Q: What surface does this nanobody cover on its target, an anti-sigma factor antagonist from Pseudonocardiaceae?

Target: MADEADPEQVMDLAVRRHGAARVVEVRGEVDMLTAPALRGRLREELGGAPQLVVVDLTGVTFLGSSGLAVLVAAAQQANDLGVRFRLVCTTRAVIRPLTATGLADVLDTCTTLEQALAGGTTTTPSG

Starting nanobody: QVQLQESGGGLVQPGGSLRLSCAASGTPGFFNKLGWYRQAPGKERELVASIKGSGDTEYAESVEGRFTISRDNVKNTLYLQMNSLKPEDTAMYYCRDFLRGSWGQGTQVTVSS

Co-folded model of the target and the binder:
Amino acid sequence: MADEADPEQVMDLAVRRHGAARVVEVRGEVDMLTAPALRGRLREELGGAPQLVVVDLTGVTFLGSSGLAVLVAAAQQANDLGVRFRLVCTTRAVIRPLTATGLADVLDTCTTLEQALAGGTTTTPSG
Amino acid sequence: QVQLQESGGGLVQPGGSLRLSCAASGTPGFFNKLGWYRQAPGKERELVASIKGSGDTEYAESVEGRFTISRDNVKNTLYLQMNSLKPEDTAMYYCRDFLRGSWGQGTQVTVSS
């Protein structure tokens, strides 16, 4: 029984400030056991009402239904606060569950952190 | 309490144009994937066009080249420019917020010869 498993080896979160944006880096597995920590951290960062929150999922090795629910809820909270919310999605471990659930088209996804940060502070022109 | 309100529908002759709008109220943010659906009498509601937060667009084959979806994130408004309208485009048109699962009340477009 691995009753002393290191939580940092299962999932790790790091938050960095990039100007008016907050970048939440997620590494490891996002499942029923780890999703609450992600939810709590995203609620905290959104509560600060930055102009943009980016969740960088590049280091995620597993994204379960609990994690998907957290990301949807965070996106809804961001809209309610007027905060832009974007995901960096590069790996099959993230893209496949998002695509299979239809959330890849619902959530604002990018393939690079540069892309996610580049559009965060400018108004898209009409038309 | 996000509310979606469509406008811009009406009666138009074949070959004419209309511009539909969908304004969101009750939210400071309208940044997610949005779309236009339509429902003709006796048919199921079908996707006409969608636009992601990134700006990427998709269109139903039946409207490609004639309709243009766009958005104004400052005004929290979604648009559908409809050109070269045909009788087959006659339907109630609905705005959809994919993230919230919300629908507007609809706006009627009637194309009659």

A: It covers the target's helix from V72 to L81, the following loop and strand through F85, and the neighbouring stretch from D105 to T109. All structures and binding effects here are computed, not measured. Each design changes the baseline, the best nanobody so far.

Q: Nanobody CDR3 residue F98 grazes target V106, while L99 lies against target A75, Q76 and V106, its backbone hydrogen-bonding to Q76. What do F98M and L99I do?

A: Predicted binding is greatly reduced. No reliable pose emerges, so contacts cannot explain the loss or assign it to either change.

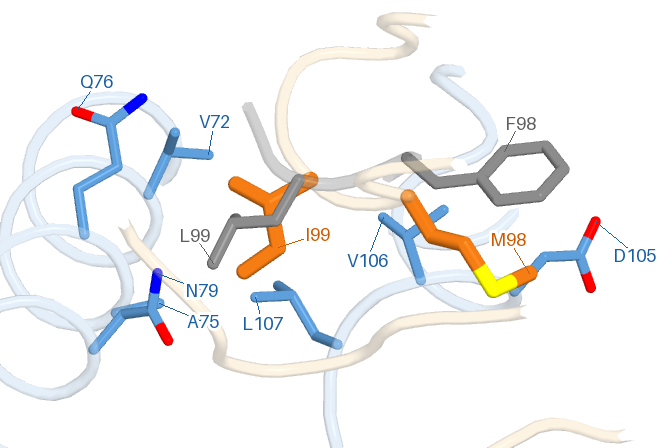
F98M and L99I near target A75, Q76 and V106, with old side chains gray, new ones orange and target residues blue. Only one of the repeated predictions is pictured each time, with dashes for its possible hydrogen bonds; only those that persist from model to model count as bonds in the text.

Q: What about F98L alone, at that light contact with target V106?

A: Computed binding drops sharply, with no dependable pose. The aromatic ring may support the loop's shape despite touching the target so little.

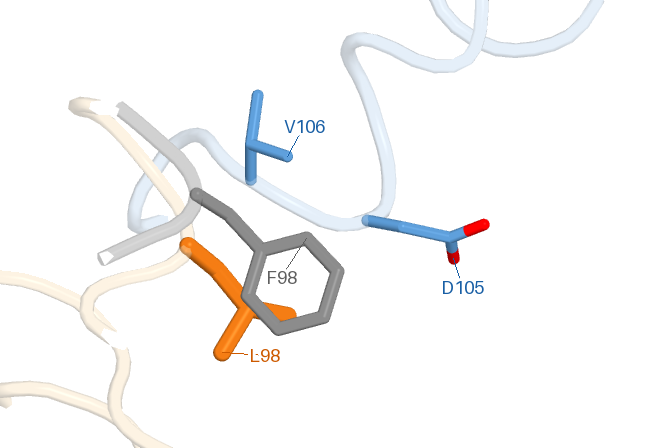
F98L beside target D105 and V106.

Q: In CDR1, F31 rests on target G82, V83 and R84. Suppose F31S accompanies L99P at the helix contact?

A: Predicted binding is much weaker, and the placement is uncertain. Serine gives up the ring and proline constrains the backbone, so either could be responsible.

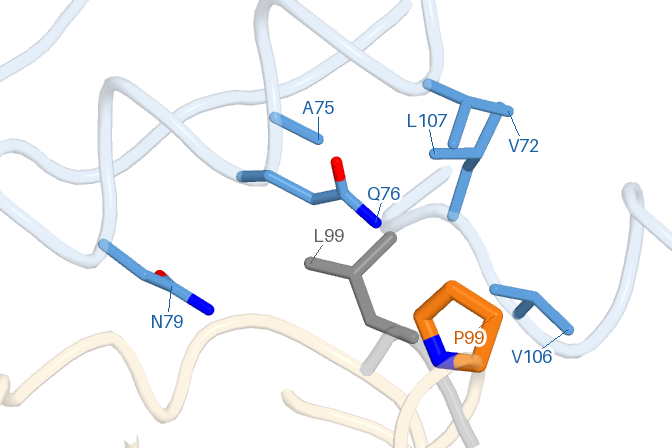
L99P, overlaid on the earlier pose, near target A75, Q76 and V106.

Q: P28 sits against target D80, L81 and G82, and S54 in CDR2 brushes target D108. How do P28K and S54A fare?

A: Predicted binding is improved, and both enter the baseline. K28 touches target L81 and forms a backbone-to-backbone hydrogen bond with D80, while A54 remains peripheral. Lysine has the backbone NH that proline lacks, which may help, though neither change is isolated.

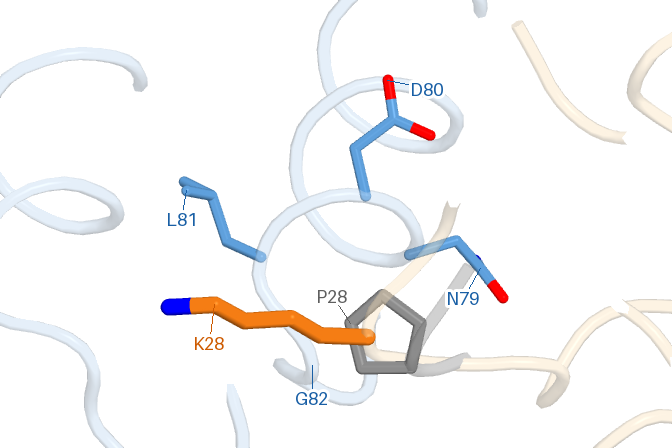
P28K beside target D80, L81 and G82.

Q: And L99W, where leucine meets target A75, Q76 and V106?

A: It is expected to hurt badly. Tryptophan additionally reaches target V72 and L107, but nanobody T27 loses its hydrogen bond to target N79, and R100 its salt bridge to target D80. The bulk probably disturbs the surrounding fit.

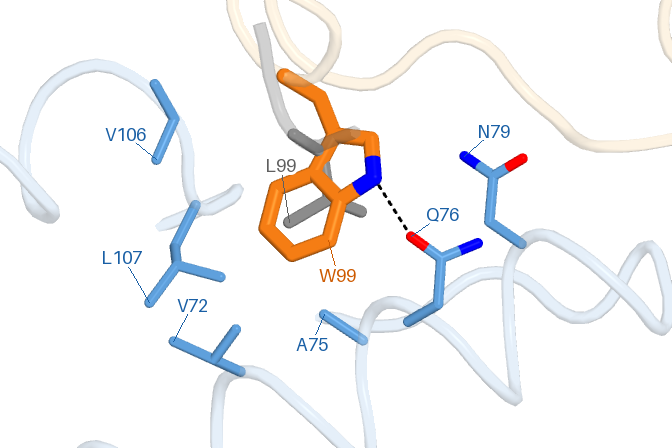
L99W among target V72, A75, Q76, V106 and L107.

Q: G29 shares a backbone hydrogen bond with target N79. What happens with G29N?

A: Computed binding goes down. Asparagine keeps that bond and touches target N79 and G82, but the nanobody shifts and its F31 leaves target G82 and V83. Glycine may let the loop settle better.

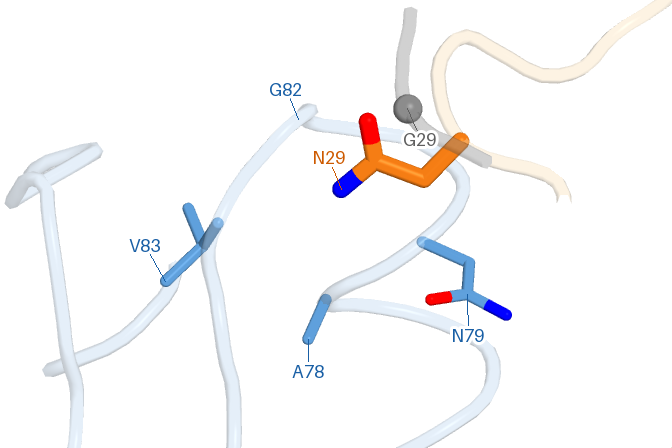
G29N near target N79, G82 and V83.

Q: K33 leans on target D105, and L99 on the helix and V106. What of K33R with L99V?

A: The pair is predicted to diminish binding severely, leaving no trustworthy pose. Valine may be too short, but arginine could also contribute.

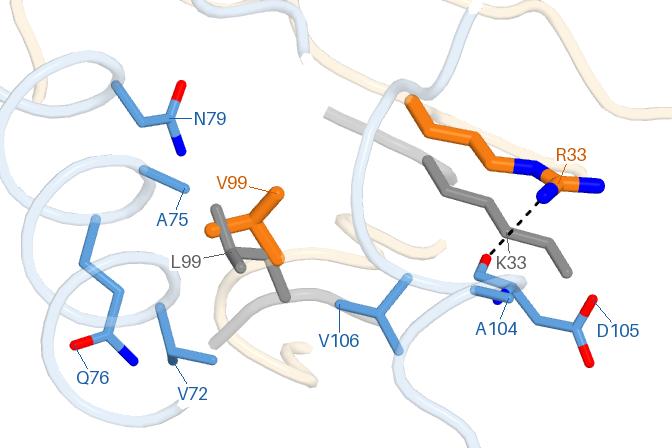
K33R and L99V near target A75, Q76, D105 and V106.

Q: F31 now covers target N79, G82, V83 and R84. What does F31G do?

A: Predicted binding is weaker. The pose moves and glycine only skims target N79, suggesting that the ring provides useful packing.

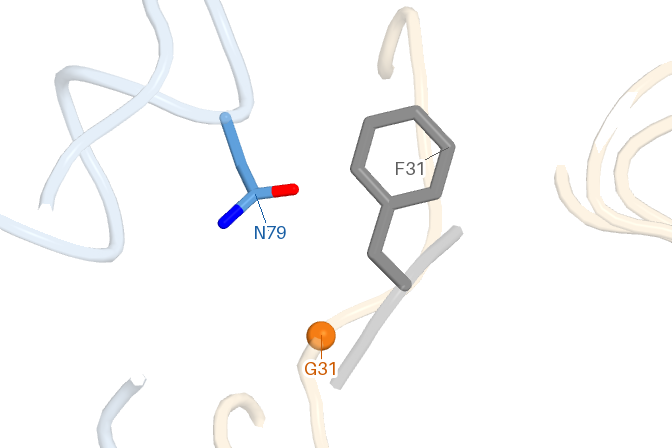
F31G beside target N79, with the old binder overlaid on the new pose.

Q: Its neighbour F30 hardly reaches target N79. How about F30Y?

A: Computed binding falls steeply. Tyrosine contacts target N79 and G82 and makes a backbone bond to N79, but in the shifted pose nanobody T27 and G29 lose theirs to that residue. The exchange appears costly.

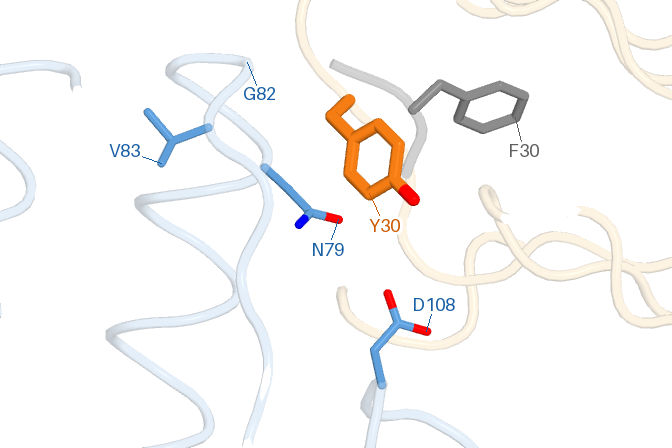
F30Y near target N79, G82 and V83.

Q: K28 bonds to the backbone of target D80 and touches L81. What follows from K28R?

A: It is predicted to boost binding and joins the baseline. The pose shifts, but arginine makes the same contacts, so they do not explain the gain.

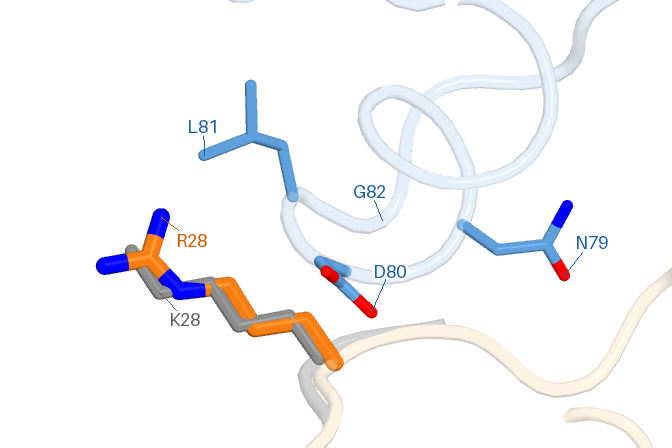
K28R beside target D80 and L81.

Q: K33 now meets target D105 and V106, and L99 still meets target A75, Q76 and V106. What about K33Y with L99Y?

A: Predicted binding is far weaker, without a credible pose. Either ring might crowd the area around target V106.

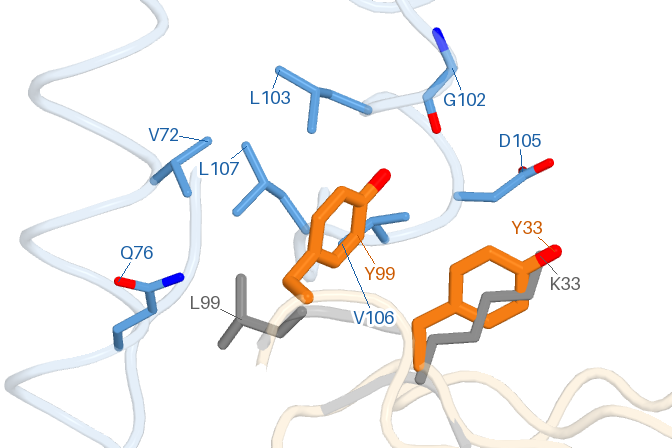
K33Y and L99Y, overlaid on the earlier pose, near target Q76, D105 and V106.

Q: R100 forms a salt bridge with target D80. How does R100H compare?

A: Predicted binding is reduced. Histidine hydrogen-bonds to D80 and touches target Q76 and N79, but being mostly neutral, it probably cannot replace the charge pairing.

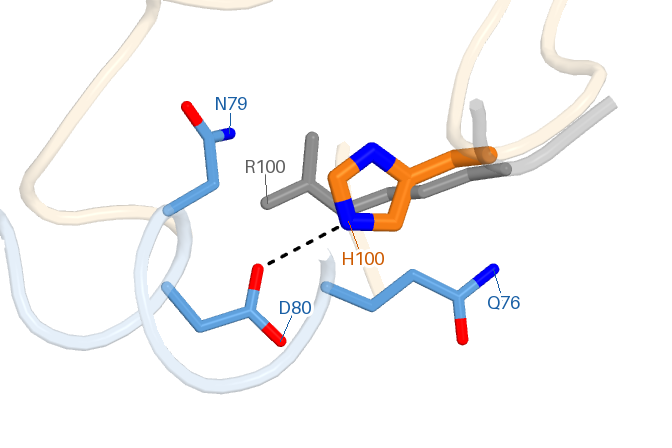
R100H near target Q76, N79 and D80.

Q: R28 engages target D80 and L81, and K33 engages target D105 and V106. What do R28P and K33R give?

A: Computed binding goes down a long way. R33 forms a salt bridge with target D105, but P28 lacks the backbone bond to target D80, the pose moves, and nanobody T27 and F31 lose their bonds to target N79. Disrupting CDR1 likely outweighs the gains, though each change's share is unknown.

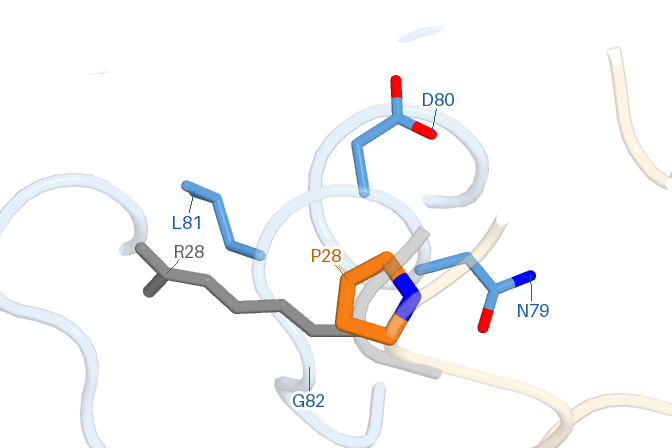
R28P beside target N79, D80, L81 and G82.

Q: N32 at this point only grazes target N79. What about N32F?

A: Predicted binding is stronger, making this the baseline. Phenylalanine nestles against target A75, N79, F85, L107 and D108, and nanobody K33 gains a backbone bond to target V106, although L99 loses its bond to target Q76. The ring seems to fill a partly hydrophobic patch between helix and strands.

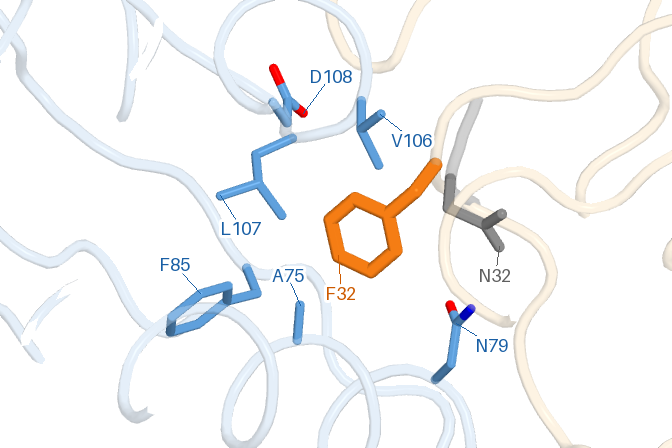
N32F among target A75, N79, F85, L107 and D108.

Q: T27 hydrogen-bonds to the backbone of target N79, a residue F30 lightly touches. And T27G with F30D?

A: They are expected to hurt greatly, and no clear pose results. Losing threonine's hydroxyl or swapping a ring for a charge could unsettle CDR1.

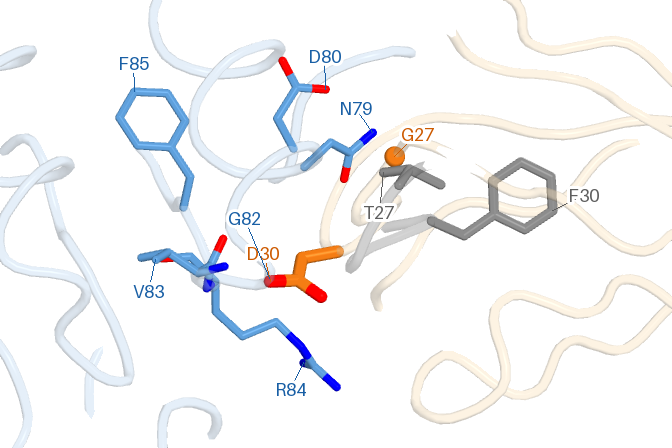
T27G and F30D, overlaid on the earlier pose, near target N79, D80 and G82.

Q: G53 has a backbone bond with target D105, and F98 rests on target V106. What comes of G53W with F98W?

A: Predicted binding is sharply reduced. There is no reliable pose to inspect, but either tryptophan may be too large.

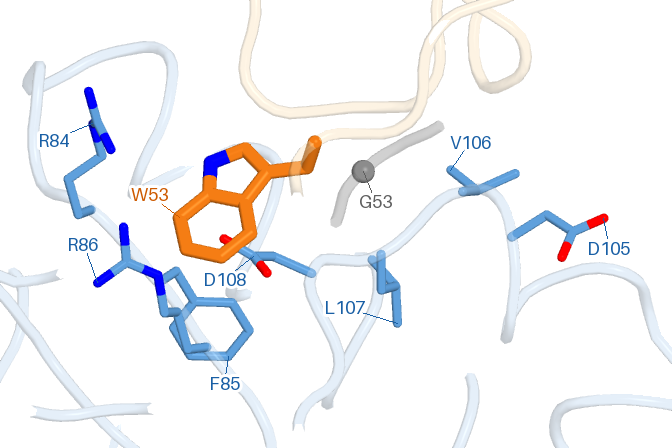
G53W, overlaid on the earlier pose, near target R86, D105 and D108.

Q: With L99 against target A75, Q76 and V106, and R100 paired with target D80, what about L99Y and R100K?

A: Computed binding goes down heavily, with the placement unresolved. Lysine keeps the charge, so tyrosine's bulk is the likelier cause, though the two are not separated.

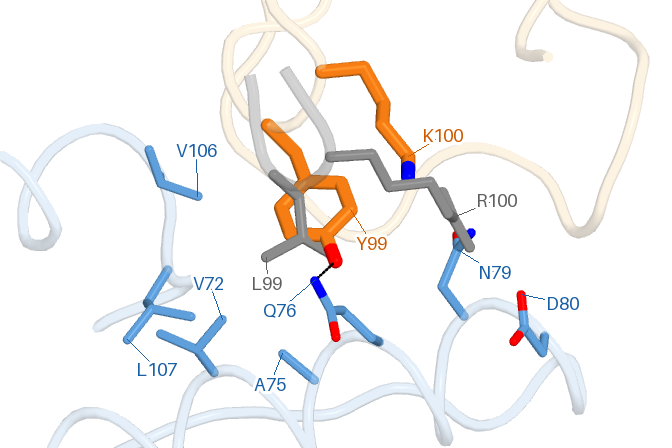
L99Y and R100K near target A75, Q76, D80 and V106.

Q: Which design comes out best overall?

A: The one carrying P28R, N32F and S54A, whose predicted binding is far stronger than at the start, with a confidently modelled interface.

Final nanobody: QVQLQESGGGLVQPGGSLRLSCAASGTRGFFFKLGWYRQAPGKERELVASIKGAGDTEYAESVEGRFTISRDNVKNTLYLQMNSLKPEDTAMYYCRDFLRGSWGQGTQVTVSS

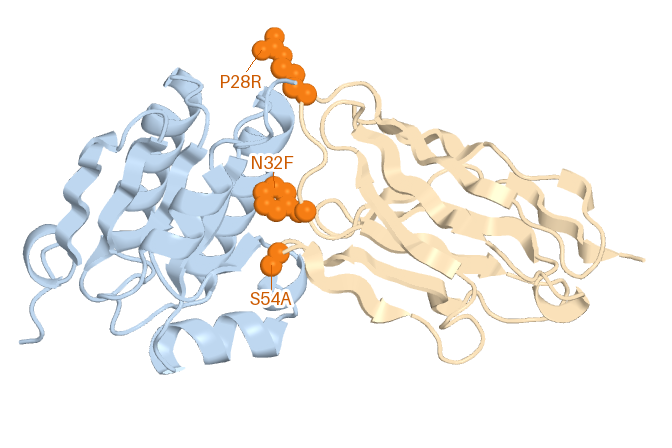
The whole complex, with the target pale blue, the binder pale orange and the side chains from P28R, N32F and S54A as orange spheres.

Q: So what does this target want from a binder?

A: The predictions favor a CDR1 that hydrogen-bonds around target N79 through T27 and the backbones of R28, G29 and F31. They favor aromatic rings at binder positions 31 and 32, the first over target G82 to R84 and the second reaching target A75, F85 and L107. Positive K52 and R100 pair with target D105 and D80, while binder K33, F98 and L99 surround target V106.

They argue against enlarging G29, stripping F31, neutralizing R100, or assuming that lightly contacting F30 and F98 are free to change. Leucine looks safest at 99: every design replacing it has much weaker predicted binding, although only L99W tests that position alone.